Interviewer: The target is multifunctional methyltransferase subunit TRM112-like protein: MKLLTHNMLKSHVKGVKDGYPLRLSASKVELKEVTFNADFVVRMLDRIVWPVLRQTAIEIGQGDNLPTDIPADAATNEEFLRAMHHVLLEVLVLEGELECPETGRKFPIKKGIPNMLLDEDEV

The starting nanobody, numbered sequentially along its chain: QVQLVESGGGLVQPGGRLRLSCAASGFTSDIFLMQWYRQSPGTERELVAAIHLFDDSADYGDSVKGRFTISRDNAKTTVYLEMNSLKPEDTATYYCSAFDRRDVYWGRGTQVTVSS

Backbone model:
Amino acid sequence: MKLLTHNMLKSHVKGVKDGYPLRLSASKVELKEVTFNADFVVRMLDRIVWPVLRQTAIEIGQGDNLPTDIPADAATNEEFLRAMHHVLLEVLVLEGELECPETGRKFPIKKGIPNMLLDEDEV
Amino acid sequence: QVQLVESGGGLVQPGGRLRLSCAASGFTSDIFLMQWYRQSPGTERELVAAIHLFDDSADYGDSVKGRFTISRDNAKTTVYLEMNSLKPEDTATYYCSAFDRRDVYWGRGTQVTVSS
């Protein structure tokens, strides 16, 4: 699971009001190089929740030297865009779990795939 | 109204191939993730494949890796599951799901039967 995916996911358990962010417990993490695409990262600037991405990256040991806020010049700041690219796309959670912050419902991550399936009585 | 419509299921012999489609319509925000699940009678739903619609990266369950391919059209409105080297154990109802920032949506499913 890429941290981009974690940033987008929320809990849809019945009765949940926000369900965001999911709590991440990573038991196996892998780094894979992804070709840098500045235009893609610039498009993600307004689609991600930066505080969640930064905090999650810190908690799994990949957040060193990430700024607290997106810099005002982010769209032309190659150093920042490369740092964001790395945590967004190159950090893979292969094993672990996601947890609903309101209900504690757990969703396993196996082989890099989060299983977001809910039972009929949970929706 | 949001809809996901699966199609392309059917009866096929072992070693055969099928292409499933999931057509998405009525979404007012960007879909970022689409997944295929399957369920055989008396079993839990199994995650088969996932595609991330922002970067087209794909992930597969171990039971289908190397045999199945998930992809999408250029308009991002249809996602495909190309199924090759089909086995009797691939017999299931196949469900599509889609995620936007607001909710998760499910299709009705399409039946795949692999039988000699």

Designer: All structures and binding changes here are computed rather than measured.

Interviewer: Does F32→W + R101→M + R102→E cost us any binding?

Designer: No, predicted binding roughly holds, and the start remains the running best. In CDR1, W32 keeps the packing on target M8 and L9 and adds T5. In CDR3, M101 loses arginine's hydrogen bonds to target N7 and R47 but makes a backbone bond to K10, while position 102 stays peripheral. Gains and losses may cancel.

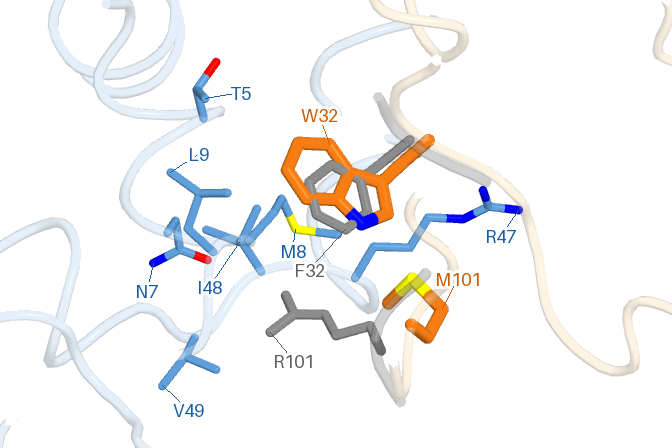
R101→M and F32→W near target N7, M8, L9 and R47, with old side chains gray, new ones orange and target residues blue. In every panel, a dashed line is a polar contact in that particular model; only those that persist from model to model count as bonds in the text.

Interviewer: Does F99→V favour binding or disfavour it?

Designer: The prediction disfavours it. This CDR3 phenylalanine rests on target L9 and M116, whereas valine only grazes L9. The binder's R101 also loses its bonds to target N7, so valine may seat the loop less well. F99 stays.

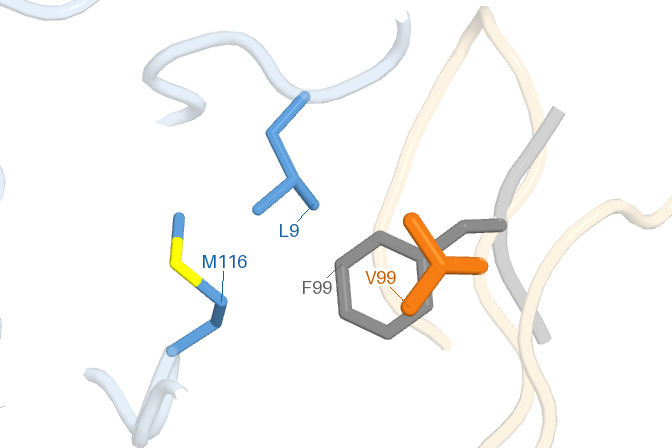
F99→V beside target L9 and M116.

Interviewer: Can I order D103→T without worrying about losing binding?

Designer: No, predicted binding drops. D103, in CDR3, packs against target H12 and hydrogen-bonds to it. Threonine hardly reaches the histidine, which probably suits a carboxylate partner better. We keep D103.

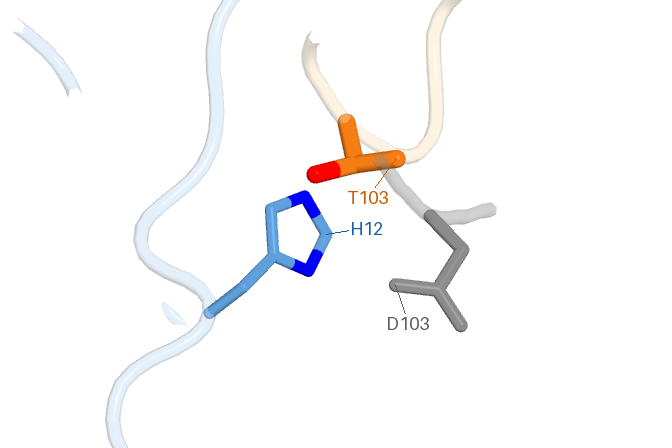
D103→T beside target H12.

Interviewer: What happens if we go with F32→Y + L33→Y + D59→G?

Designer: Predicted binding improves, making this the running best. Y32 adds a hydrogen bond to the backbone of target M8. Its CDR1 neighbour Y33 packs on target T5, where leucine only brushed L9. G59, in CDR2, gives up most contact with target I113. Elsewhere, framework R45 gains a salt bridge to target D119, though several hydrogen bonds disappear. This step can't separate the mutations' contributions.

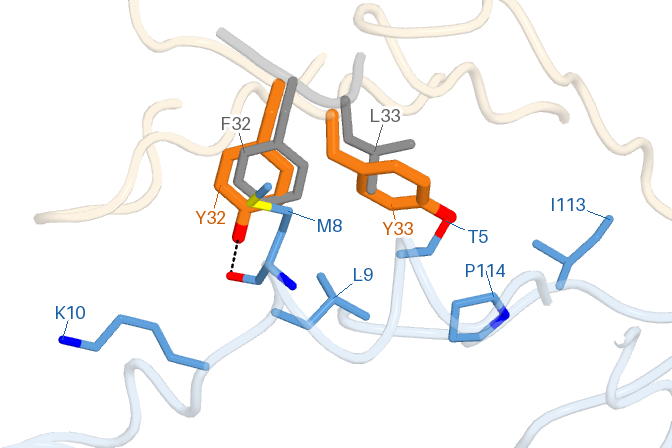
F32→Y and L33→Y near target T5, M8, L9 and P114.

Interviewer: Is there a binding cost to Y32→L + D55→S + G59→M?

Designer: Yes, a large predicted one, so all three are dropped. The model can't place the binder reliably, leaving no new contacts to interpret. The mutations remove the ring against target M8 and L9 and the CDR2 charge paired with target K2, and add bulk near I113. Any could matter.

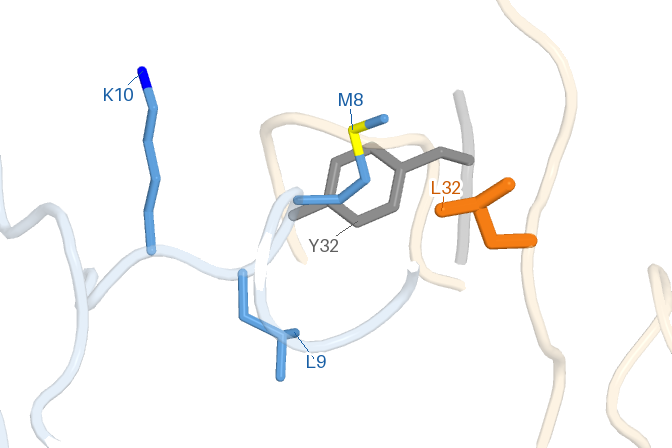
Y32→L with target M8, L9 and K10.

Interviewer: Is Y32→M favourable or unfavourable?

Designer: Unfavourable, in the model, and we discard it. Methionine still touches target M8 but loses both L9 and the backbone hydrogen bond. A flexible chain probably covers this hydrophobic patch less well than a flat ring.

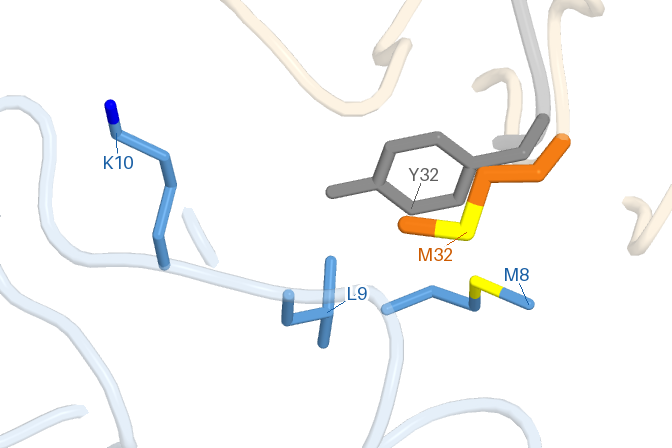
Y32→M near target M8 and L9.

Interviewer: Could I order Y32→F without losing binding?

Designer: Yes, predicted binding improves, and this becomes the running best. Restoring phenylalanine keeps the packing on target M8 and L9, so the hydroxyl's hydrogen bond looks dispensable, perhaps not repaying the cost of shedding water. The remaining pair, L33→Y + D59→G, therefore accounts for the gain over the start.

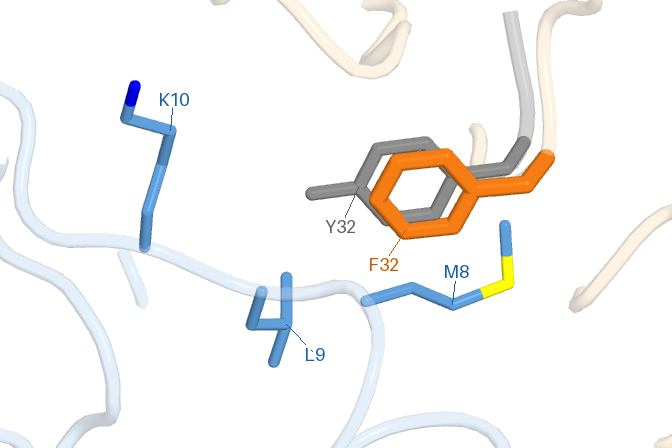
Y32→F near target M8 and L9.

Interviewer: What happens to binding with F99→P?

Designer: It improves in the prediction, and we carry P99 forward. Proline keeps target L9, loses M116, and the nanobody shifts. Binder F32 leaves target L9 and gains L4, while in CDR1 D30 reaches target M8 and the S29 backbone bonds to R47. Since valine did worse here, smaller size alone isn't the explanation; proline's constrained backbone may shape CDR3 favourably.

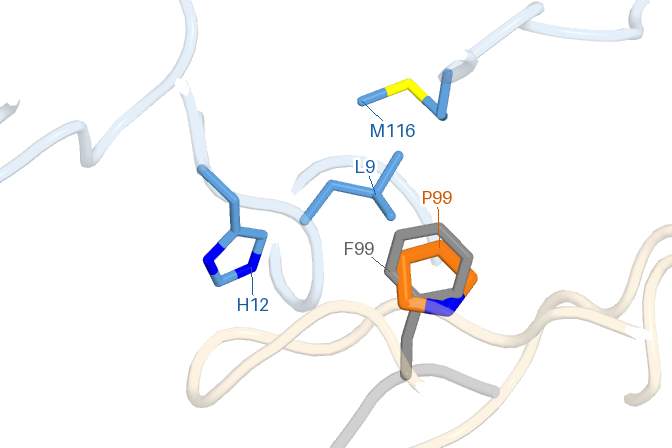
F99→P near target L9, H12 and M116.

Interviewer: Do we pay anything in binding for R101→V?

Designer: Yes, the predicted loss is large, so R101 stays. Arginine hydrogen-bonds to target N7 and the backbones of N7, M8 and R47, and packs on M8 and Y20. Valine retains only the M8 packing and probably lacks the reach for more. The longer methionine was tolerated earlier, though alongside other mutations and before the shift.

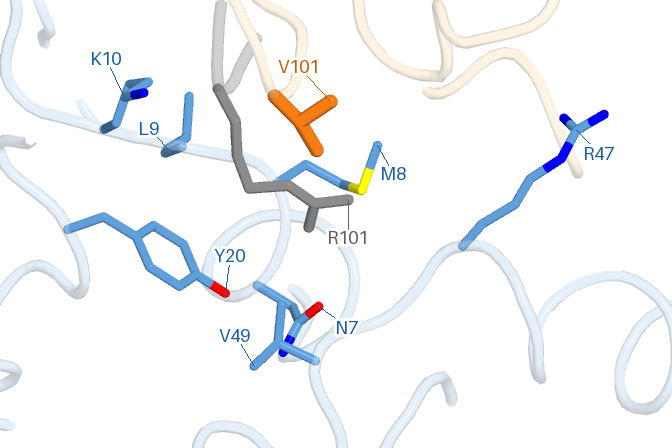
R101→V near target N7, M8, Y20 and R47.

Interviewer: Does D30→N help binding or hinder it?

Designer: Neither, the model suggests, so the running best stands. Asparagine keeps the packing on target M8 but loses the salt bridge to R47. That charge pair apparently adds little, perhaps because water competes for it.

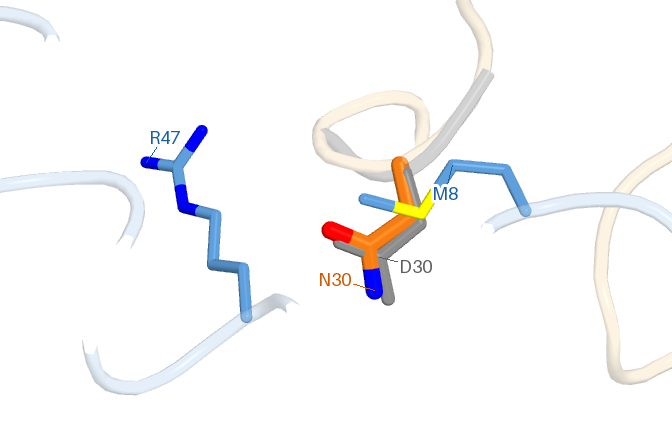
D30→N beside target M8 and R47.

Interviewer: Can I order Y33→H and expect to keep binding?

Designer: No, predicted binding falls sharply. In the running best, Y33 packs on target T5 and P114 and hydrogen-bonds to the P114 backbone. Histidine keeps the packing but not the bond, probably because it is shorter. The binder's H52 also loses target M1 and G112. We retain tyrosine.

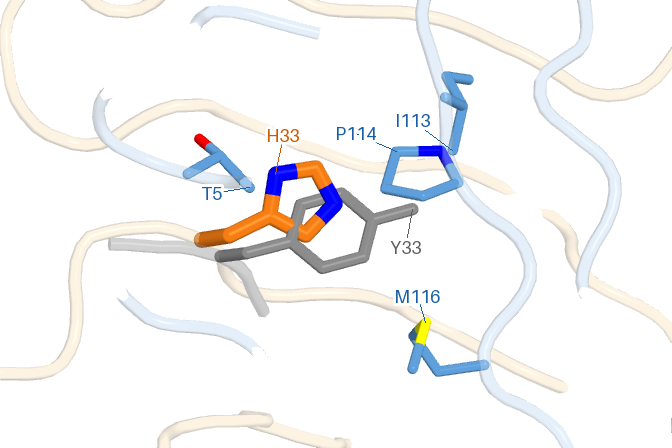
Y33→H near target T5 and P114.

Interviewer: Where does F54→N + D100→S + R102→K leave binding?

Designer: Weaker, by prediction, so none is kept. F54, in CDR2, sits among target K2, L4, V34, F40 and L89, and the small, polar asparagine retains only L4 and F40. In CDR3, S100 preserves the backbone bond to target H12, and K102 stays marginal. Lost hydrophobic packing is a plausible cause, but it isn't isolated, and binder D30 loses its contacts too.

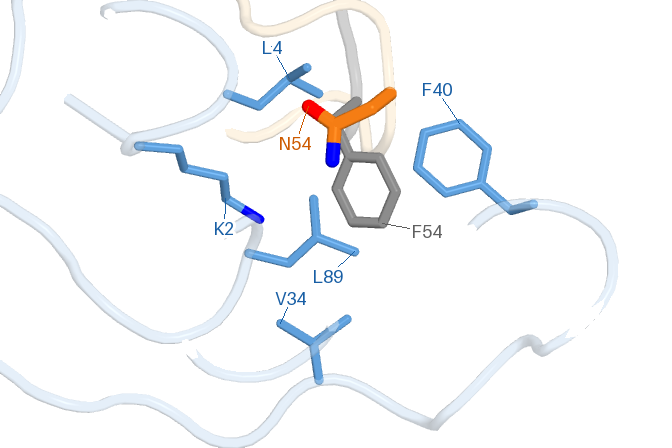
F54→N among target K2, L4, V34, F40 and L89.

Interviewer: Does R102→L cost us anything?

Designer: Yes, a great deal of predicted binding, and we reject it. Both side chains only skim target H12, so local contacts don't explain this. Further away, binder F54 loses target K2 and L4, and S29 loses its bond to R47. A hydrophobic residue here might disturb the loop.

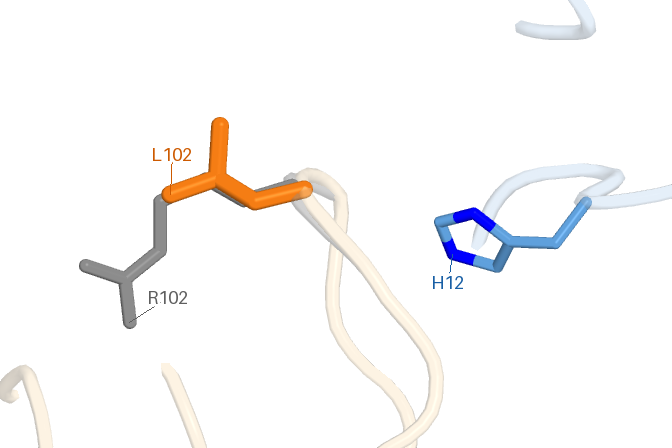
R102→L near target H12.

Interviewer: Does H52→E work for binding or against it?

Designer: Neither, it seems; predicted binding is about level, and H52 stays. This CDR2 histidine touches target M1 and bonds to the G112 backbone. Glutamate keeps M1 and trades that bond for a salt bridge to K2 and hydrogen bonds to T5 and the K2 backbone. Lost packing by binder D30 and W106 may offset those gains.

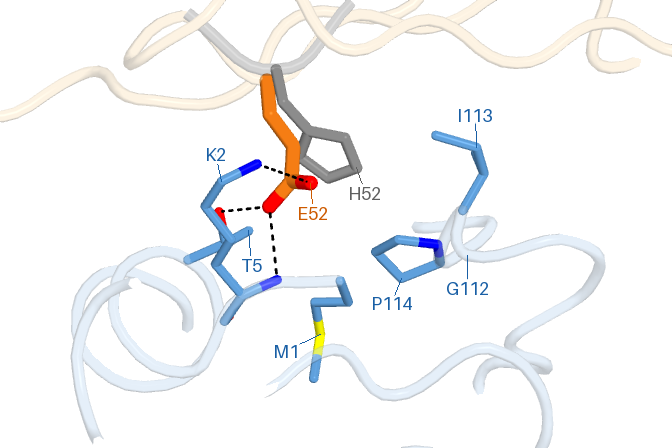
H52→E near target M1, K2, T5 and G112.

Interviewer: Is D30→I + F32→L + D103→N safe to order, as far as binding goes?

Designer: No, binding is predicted to drop steeply, so we leave them out. In the shifted pose F32 contacts target L4, M8, F40 and M44; leucine reaches only the first two. I30 merely packs on target R47, losing the salt bridge and M8, and N103 loses the backbone bond to H12. The missing ring fits the earlier pattern at 32, but all three may contribute.

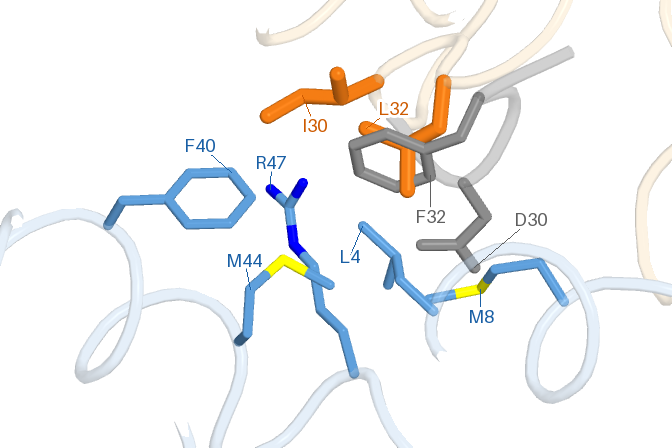
F32→L and D30→I near target L4, M8, F40, M44 and R47.

Interviewer: What becomes of binding with S29→Q + R101→Y + D103→L?

Designer: It gets much weaker in the model, and the running best is unchanged. Q29 and L103 lose their backbone bonds to target R47 and H12, respectively. Y101 keeps the M8 packing and a bond to R47 and adds one to K10, but loses N7 and Y20. Binder Y33 also loses its bond to target P114. The damage may be spread across these sites.

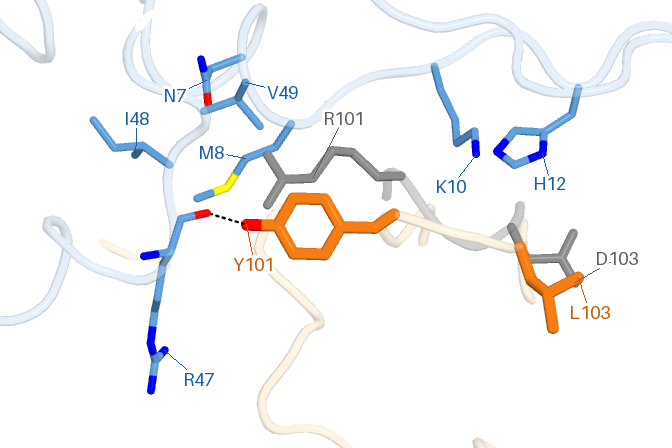
R101→Y and D103→L near target N7, M8, K10, H12 and R47.

Interviewer: Does Y33→F carry any binding cost?

Designer: Yes, a heavy one in the prediction, so Y33 stays. Phenylalanine keeps target T5 and P114 and even adds I113, but can't bond to the P114 backbone. Only the hydroxyl is removed, which suggests that it matters here, unlike at 32.

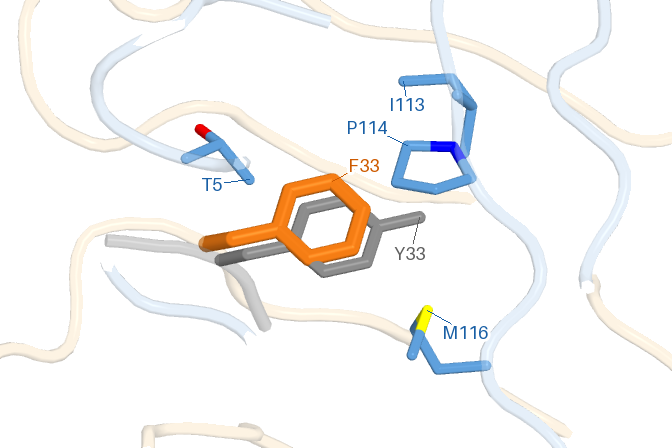
Y33→F near target T5, I113 and P114.

Interviewer: Does Y33→E favour binding or disfavour it?

Designer: The model strongly disfavours it, and it isn't kept. Glutamate hydrogen-bonds to target T5 and touches P114, but loses the T5 packing and the P114 backbone bond. A charged carboxylate can't donate to a backbone carbonyl, so polarity alone appears no substitute for tyrosine.

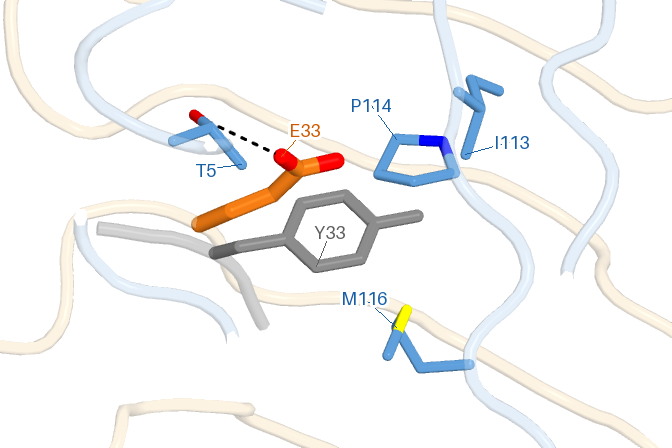
Y33→E near target T5 and P114.

Interviewer: Which design comes out best overall?

Designer: The one carrying L33→Y + D59→G + F99→P. Its modelled interface is confident, and its predicted binding is far better than the start's: QVQLVESGGGLVQPGGRLRLSCAASGFTSDIFYMQWYRQSPGTERELVAAIHLFDDSAGYGDSVKGRFTISRDNAKTTVYLEMNSLKPEDTATYYCSAPDRRDVYWGRGTQVTVSS

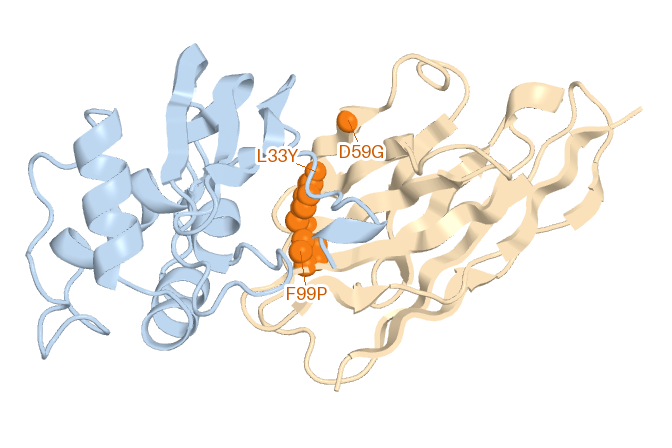
The final complex, with the target pale blue, the binder pale orange and side chains differing from the start as orange spheres.

Interviewer: What does this target want from a binder?

Designer: The predictions favour phenylalanine at binder positions 32 and 54, covering the hydrophobic surface around target L4, M8 and F40, though 54 is never changed alone. At 33 they favour tyrosine, with its ring on target T5 and its hydroxyl reaching the P114 backbone; glycine at 59 accompanies it without a separate test. In CDR3 they favour proline at 99 against target L9, arginine at 101 bonding to N7 and R47, and aspartate at 103 beside H12. Framework Y37, R45 and W106 gather around target L117, but are untested.

Positions 30 and 52 look more forgiving, since removing a salt bridge at one or adding one at the other changes little. The predictions argue against non-aromatic residues at 32, histidine, phenylalanine or glutamate at 33, valine at 99 or 101, threonine at 103, and leucine at 102, even though that position hardly meets the target.